User: The target is a DUF3368 domain-containing protein.

Target sequence: MPVVSDSTPLIHLAKIDRLELLREFFGEIIIPEAVYRECVLEGGNSEDALAIKNAKWIKVEKISDEKLKRALMLELDEGESEAIVLAIERNAELILIDDYDGREVARALGLKVVGTIGILLKAKLLGKIKSLREELERLKATGFWLSEEFYERILKETGEL

Starting nanobody, numbered sequentially along the chain: QVQLQESGGGLVQAGGSLRLSCAASGTTISSHDNGWYRQAPGKEREFVATILPNGKTNYADSVKGRFTISRDNAKNTVYLQMNSLKPEDTAVYYCAVIKIYDDFKPYWGQGTQVTVSS

This is the structural model for those sequences.
């Protein structure tokens, strides 16, 4: 069962040097063309864009259902819309997506969702990282929004608070 | 509602063995990641072992070769076999069920004390 990703989890994990966690957890993942443009083509020569471009275990695939994409774009951006369409078309095991509205739409369509925070949490729980607090601080420094309430809750749940 | 109940802790001499059990209700453990963690007084909770739905296991370096995680799907129960115990293994041991969705949210048991005397 494939794993599909939106742009935000790829970009933020790459910015904190944790993109390889996705390979470790899922092996190969797939992304739609809109996500590739957002992460790689629009990112230019930034370190995160190059890391994503050079990750040979990330495969780019085309969607077929343009009508569903257009319907989803009434509320979601192009990358999120294509990621959801691709996940449906490929019977994806998971969709990696961070935006609240995108996550809610994906769930309503029967998809299982995981975000960037969930990837870091899994890494902590599997002993791949020593400090979730440190990773969350690095993530916040990339511009990833994280409420103080959620930050404290997740640290409590992992025994770091 | 997920509920986890650990058992099998106690006092044991160094070099001895214990088997911890974690009985789960409200979820099918074989569909999720399962794990054992431990917390010594004054320290943060630390990873001990995990078992994935496909049966793959991972261990902390400090317990490799001495501890074995396993699962009995019919009993919906996760086990931790602890051999060659050392005083530094003394801790409260917690089991967890880690959802494979919902951002891998962990559900924790109440913990069971393991004390290894020298």
């Amino acid at each position: 069962m494939p794993v599909v990703s939106d742009s935000t989890p790829l970009i933020h994990l790459a910015k904190i040097d944790r993109l390889e966690l996705l390979r470790e957890f899922f092996g190969e993942i797939i992304i739609p063309e809109a996500v590739y443009r957002e992460c790689v083509l629009e990112g230019g020569n930034s370190e995160d864009a190059l890391a994503i471009k050079n990750a040979k275990w990330i495969k780019v695939e085309k969607i077929s259902d343009e009508k569903l994409k257009r319907a989803l774009m009434l509320e979601l951006d192009e990358g999120e819309s294509e990621a959801i369409v691709l996940a449906i078309e490929r019977n994806a095991e998971l969709i990696l997506i961070d935006d609240y509205d995108g996550r809610e739409v994906a769930r309503a369509l029967g998809l299982k969702v995981v975000g960037t925070i969930g990837i870091l949490l899994k890494a902590k729980l599997l002993g791949k990282i020593k400090s979730l607090r440190e990773e969350l601080e690095r993530l916040k420094a990339t511009g990833f929004w994280l409420s103080e309430e959620f930050y404290e809750r997740i640290l409590k749940e992992t025994g770091e608070l | 509602q997920v509920q986890l109940q650990e058992s099998g802790g106690g006092l044991v001499q160094a070099g001895g063995s214990l088997r911890l059990s974690c009985a789960a209700s409200g979820t099918t453990i074989s569909s999720h990641d399962n794990g054992w963690y431990r917390q010594a007084p004054g320290k943060e909770r630390e990873f001990v072992a995990t078992i994935l739905p496909n049966g793959k296991t991972n261990y902390a370096d400090s317990v490799k070769g001495r501890f074995t995680i396993s699962r009995d799907n019919a009993k919906n129960t996760v086990y931790l076999q602890m051999n060659s115990l050392k005083p530094e293994d003394t801790a409260v041991y917690y089991c967890a069920v880690i959802k494979i969705y919902d951002d891998f949210k962990p559900y924790w048991g109440q913990g069971t004390q393991v004390t290894v005397s020298s």

Expert: All structures and binding effects discussed here come from computational models, not from experiments.

User: The first variant is S31L/D103G/F104V. Binder S31, in CDR1, has no steady target contact. In CDR3, D103 forms a salt bridge with target R103, hydrogen-bonds to the G115 backbone and rests on G118, while F104 lies against F26, V114, G118, I119 and K122. How do these substitutions change affinity?

Expert: They are predicted to lower it sharply, so the starting design remains the reference. Neither L31 nor G103 holds a contact, and V104 touches target G118 and L121. Binder D102 gains a backbone hydrogen bond with V113. Losing the aspartate's polar contacts is a plausible cause, but this variant cannot separate the substitutions.

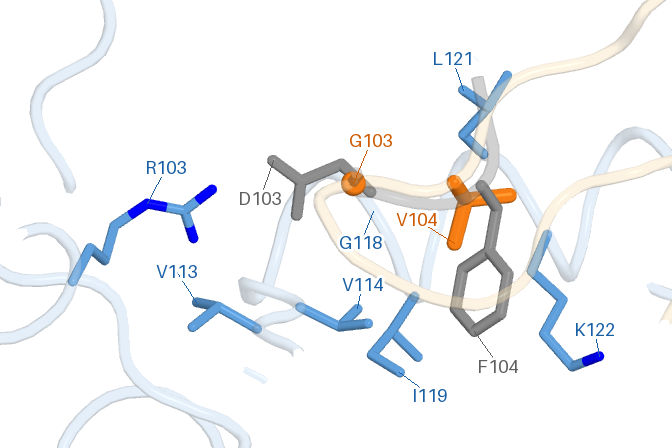
Binder F104V and D103G are shown near target R103, V114, G118 and K122, with old side chains gray, new ones orange and target residues blue. Here and below, any dashes link polar atoms that lie close in one sampled model; only those that persist from model to model count as bonds in the text.

User: Binder I98, in CDR3, sits against target L125. Is binding worse or better with I98Y?

Expert: Much worse, by prediction. Y98 still meets L125, but binder D103 loses touch with target G118. The bulky ring may fit poorly beside this helix and displace the loop.

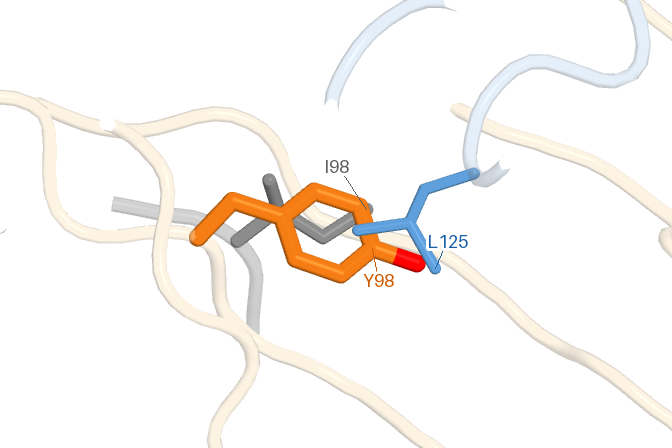
Binder I98Y is shown beside target L125.

User: Binder P106, later in CDR3, also contacts target L125. Is the P106Q variant a stronger binder?

Expert: No, it is predicted to be far weaker. Q106 reaches both L121 and L125, so lost contact is not the explanation. Proline may help hold the loop's shape, and a polar amide is a poor partner for leucines.

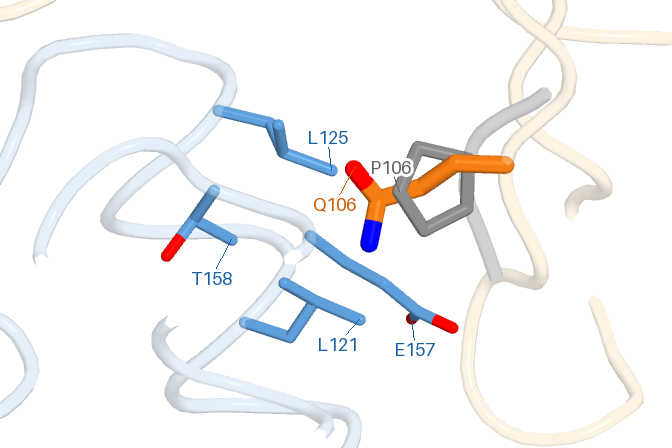
Binder P106Q is shown with target L121, L125, E157 and T158.

User: How does F104D change affinity? It replaces the ring that lies against target F26, V114, G118, I119 and K122.

Expert: It probably lowers it. D104 makes no lasting contact, and binder D103 loses its hold on target G115 and G118. Binder I100 moves onto G118, L121 and K122 instead. This largely nonpolar patch likely disfavors a carboxylate, which is costly to remove from water.

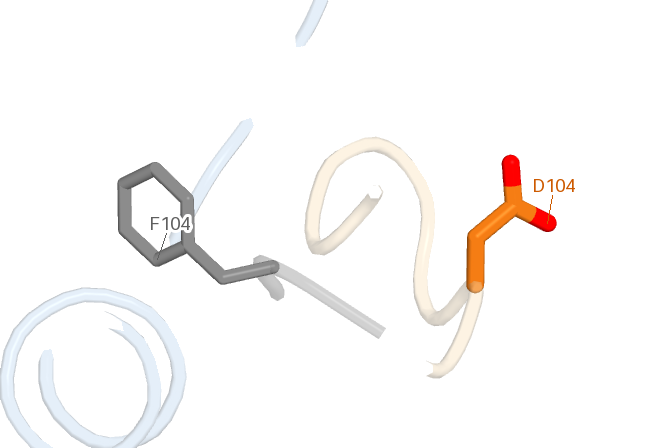
Binder F104D is shown with the old binder laid onto the new pose and no target residue close enough to draw.

User: Binder I29, in CDR1, has no steady contact with the target. Is binding worse or better with I29V?

Expert: Neither; predicted binding is about the same, and I29 stays. V29 is also out of contact, although binder I100 now touches target L94. Trimming a methyl group away from the interface seems to matter little.

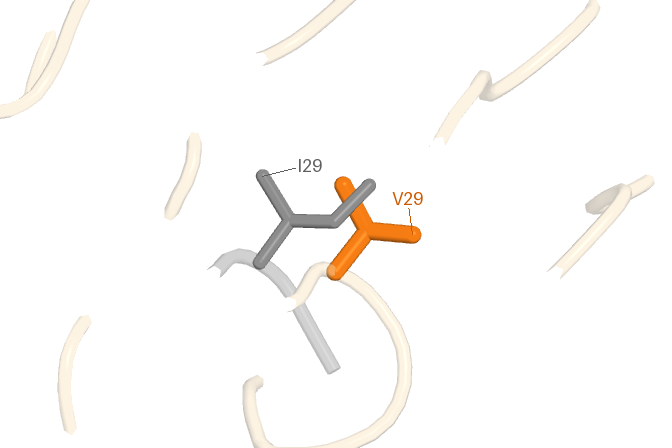
Binder I29V is shown with no target residue near enough to draw.

User: Binder Y101, in CDR3, leans on K112 in a target loop. Is the Y101E variant a stronger binder?

Expert: Yes, it is predicted to be stronger, and it becomes the reference. E101 still leans on K112. Binder I100 gains contact with target L94, D103 shifts from G118 to V114, and P106 reaches L121. A negative charge may suit the nearby lysine, but no salt bridge appears, so removing the ring and letting the loop resettle could matter as much.

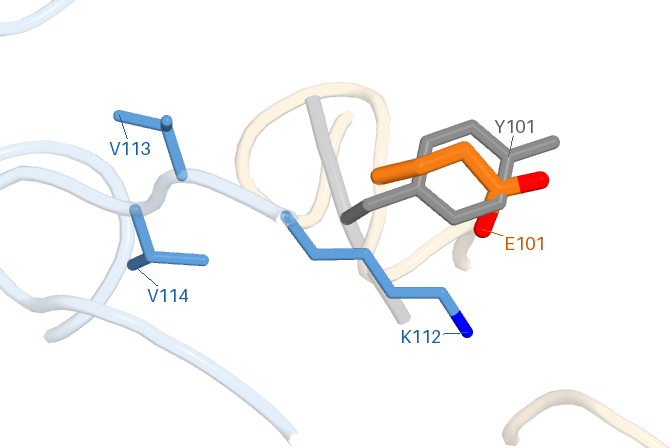
Binder Y101E is shown beside target K112, V113 and V114.

User: Binder K56, in CDR2, holds no target contact. How does K56R change affinity?

Expert: It probably leaves it unchanged, and the Y101E design remains the reference. R56 only grazes target E24. The substitution keeps the positive charge and adds no firm interaction.

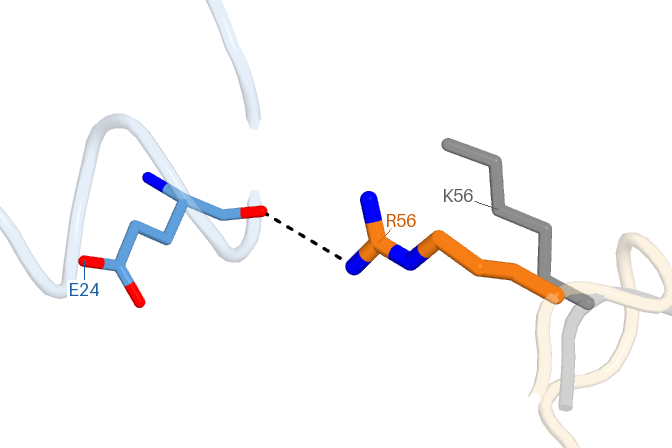
Binder K56R is shown near target E24.

User: Is binding worse or better with L52T/K56R/E101G? In the reference, CDR2 residue L52 touches target L126, K56 has no steady partner, and E101 rests on target K112.

Expert: Better, according to the model, and all three substitutions enter the reference. T52 and R56 make no steady contact, and G101 just brushes target L94 and K112 through V114. Binder D102 and D103 now form backbone hydrogen bonds with V113, and I100 reaches E93. Meanwhile, the packing of D103 on V114, F104 on G118 and P106 on L121 is lost.

Glycine's flexibility may let CDR3 lie along the target backbone. That credit is uncertain: K56R alone is neutral, but L52T and E101G are not separated.

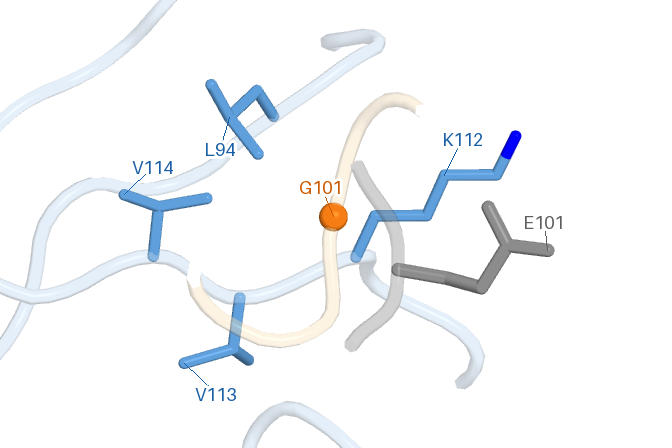
Binder E101G is shown with target L94, K112, V113 and V114.

User: Binder I100, in CDR3, now contacts target E93, L94 and K112. Is the I100T variant a stronger binder?

Expert: No, it is expected to bind about as well, so I100 stays. T100 keeps only the contact with L94, which suggests that those with E93 and K112 contribute little.

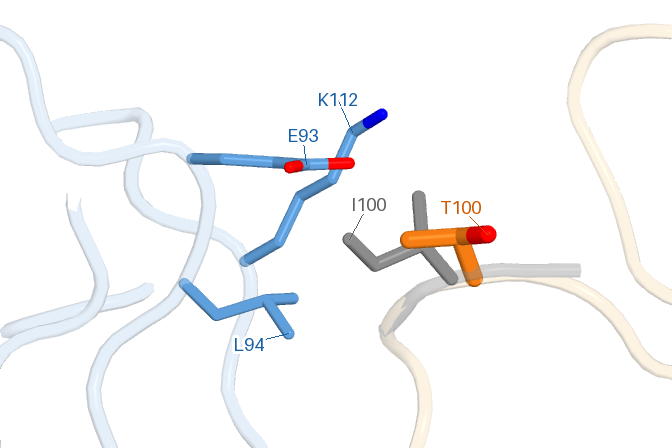
Binder I100T is shown with target E93, L94 and K112.

User: Binder D103 currently pairs with target R103, hydrogen-bonds to the backbone at V113 and G115, and touches G118. How does D103G alone change affinity?

Expert: It probably lowers it. G103 only skims V113, V114, G118 and L121. The hydrogen bonds from binder D102 to V113 and from W108 to E157 also disappear, as does the I100 contact with K112. The aspartate likely anchors the loop by engaging the arginine and the target backbone together.

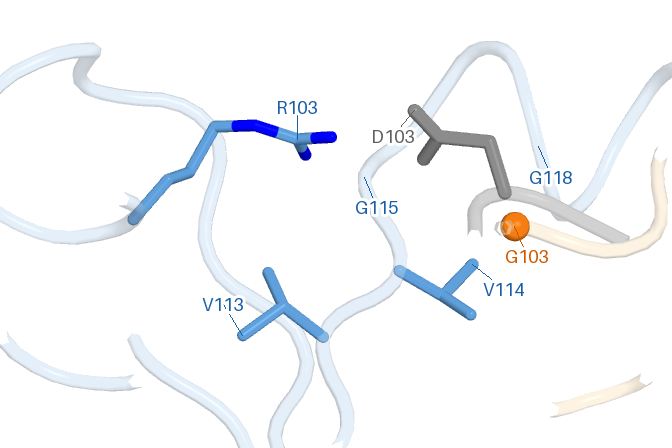
Binder D103G is shown with target R103, V113, V114, G115 and G118.

User: Is binding worse or better with D33N/G101N/D103N? Binder D33, in CDR1, forms a salt bridge with target K122 and touches L126. G101 lightly meets L94 and K112 through V114, and D103 engages R103, V113, G115 and G118.

Expert: Far worse in the prediction. N33 keeps only its L126 contact, N101 has no steady partner, and N103 keeps only the bond to G115. Binder D102 loses its bond to V113 and I100 leaves E93 and K112, though F104 regains G118. Asparagine resembles aspartate but lacks its charge, so the lost salt bridges are a likely cause. Each substitution's share is unknown.

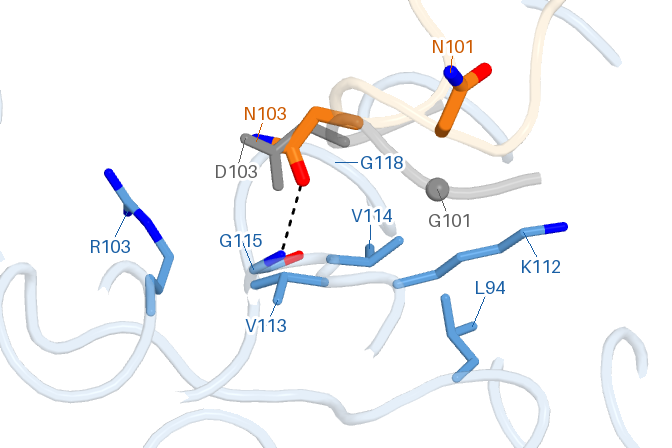
Binder D103N and G101N are shown with target residues including R103, K112, V113 and G115.

User: In the reference, binder F104 lies against target F26, V114 and K122. Is the F104V variant a stronger binder?

Expert: Yes, the model has it stronger, making it the new reference. V104 nestles against V114, G118, L121 and K122. Binder G101 takes over from D102 in bonding to the V113 backbone, while D102 forms a salt bridge with target R103 and touches R107. Binder I100 gives up E93 and K112.

A compact nonpolar side chain may seat the loop better against the helix at G118, without the charge that F104D brings. F104V is also part of the unfavorable first variant, but there D103 is missing and the surrounding loop differs.

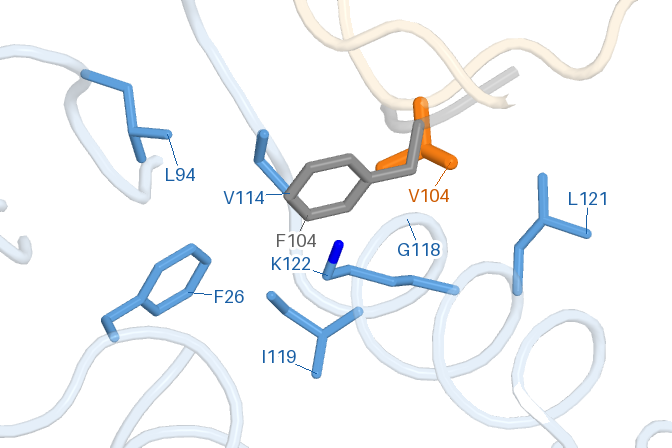
Binder F104V is shown with target residues including F26, V114, G118, L121 and K122.

User: How does D33Y change affinity? Binder D33 still pairs with target K122 and touches L126.

Expert: It probably lowers it. Y33 lies against both residues but cannot form the salt bridge. Binder I100 gains contact with K122, while D102 loses its bridge to R103, D103 leaves V114, and W108 loses its bond to E157. Aromatic packing seems a poor replacement for the charge pair, consistent with the variant containing D33N.

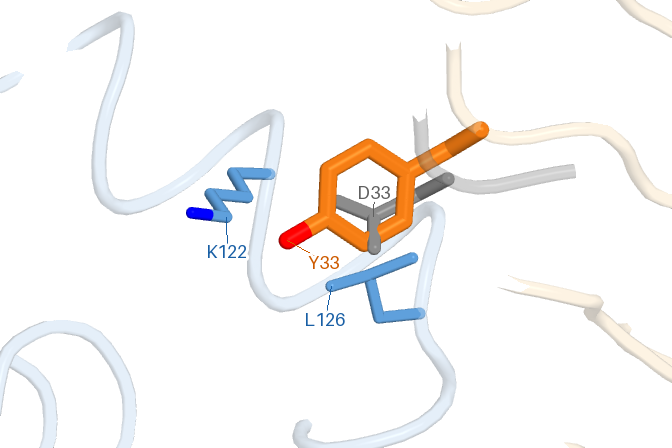
Binder D33Y is shown beside target K122 and L126.

User: Binder I100 now touches only target L94. Is binding worse or better with I100E?

Expert: Neither; computed binding hardly moves, and the reference stands. E100 forms a salt bridge with target K122, but binder D102 loses its bridge to R103 and its packing on R107. Framework E44 also comes close to the like-charged target E160. The gain and the losses may cancel.

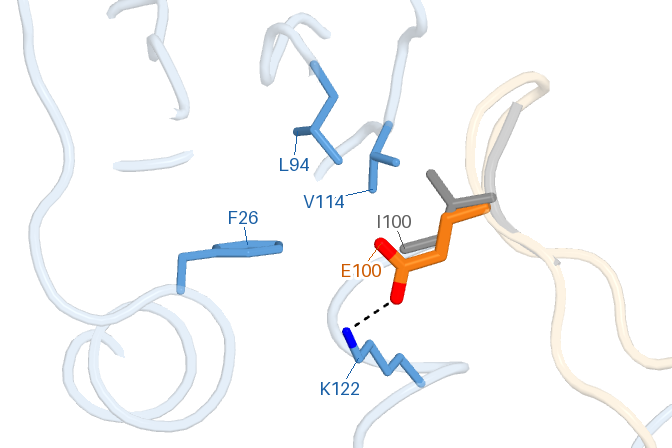
Binder I100E is shown with target F26, L94, V114 and K122.

User: Is the T50R/I98V/G101A variant a stronger binder? Binder T50, in CDR2, rests on target L126, I98 contacts L125, and G101 bonds to the V113 backbone.

Expert: No, it is predicted to be much weaker. R50 still touches L126 but brings positive charge close to target K128. V98 stays on L125, while A101 only grazes K112 and V113, without the backbone bond. Binder N58 and W108 lose their hydrogen bonds to L126 and E157, and E44 approaches E160. Charge repulsion and a less flexible CDR3 could both contribute, but no single substitution can be blamed.

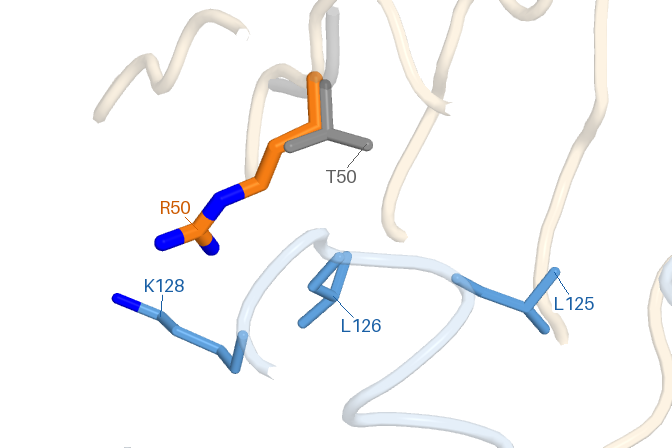
Binder T50R is shown with target L125, L126 and K128.

User: Which design comes out best overall?

Expert: The one carrying L52T/K56R/Y101G/F104V relative to the start. Its predicted binding is far better than the starting nanobody's, and its interface is modelled with confidence.

Final sequence: QVQLQESGGGLVQAGGSLRLSCAASGTTISSHDNGWYRQAPGKEREFVATITPNGRTNYADSVKGRFTISRDNAKNTVYLQMNSLKPEDTAVYYCAVIKIGDDVKPYWGQGTQVTVSS

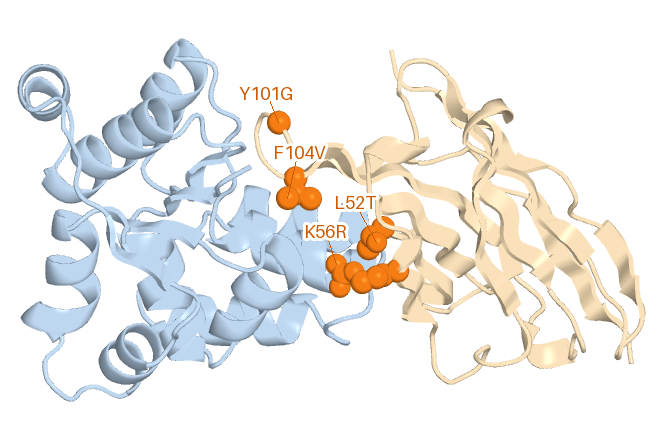
The final complex is shown with the target pale blue, the binder pale orange and the side chains that differ from the start as orange spheres.

User: What does this target want from a binder?

Expert: The predictions favor acidic side chains facing its basic residues: binder D33 against target K122, and D103 against target R103, with D102 reaching both R103 and R107. They also favor a CDR3 that hydrogen-bonds to the target backbone at V113 and G115, apparently helped by glycine at 101. With that loop in place, a small nonpolar valine at 104 suits the patch formed by V114, G118, L121 and K122.

Target L125 and L126 form the other main surface. Binder Y37, I98, P106 and W108 cover L125, while F47 and T50 cover L126, and Y37, N58 and W108 add hydrogen bonds. Positions 29, 56 and 100 tolerate the substitutions tried.

The predictions disfavor removing the aspartate at 33 or 103, or placing a carboxylate at 104, a tyrosine at 98 or a glutamine at 106. Less certainly, they argue against positive charge at 50, next to target K128.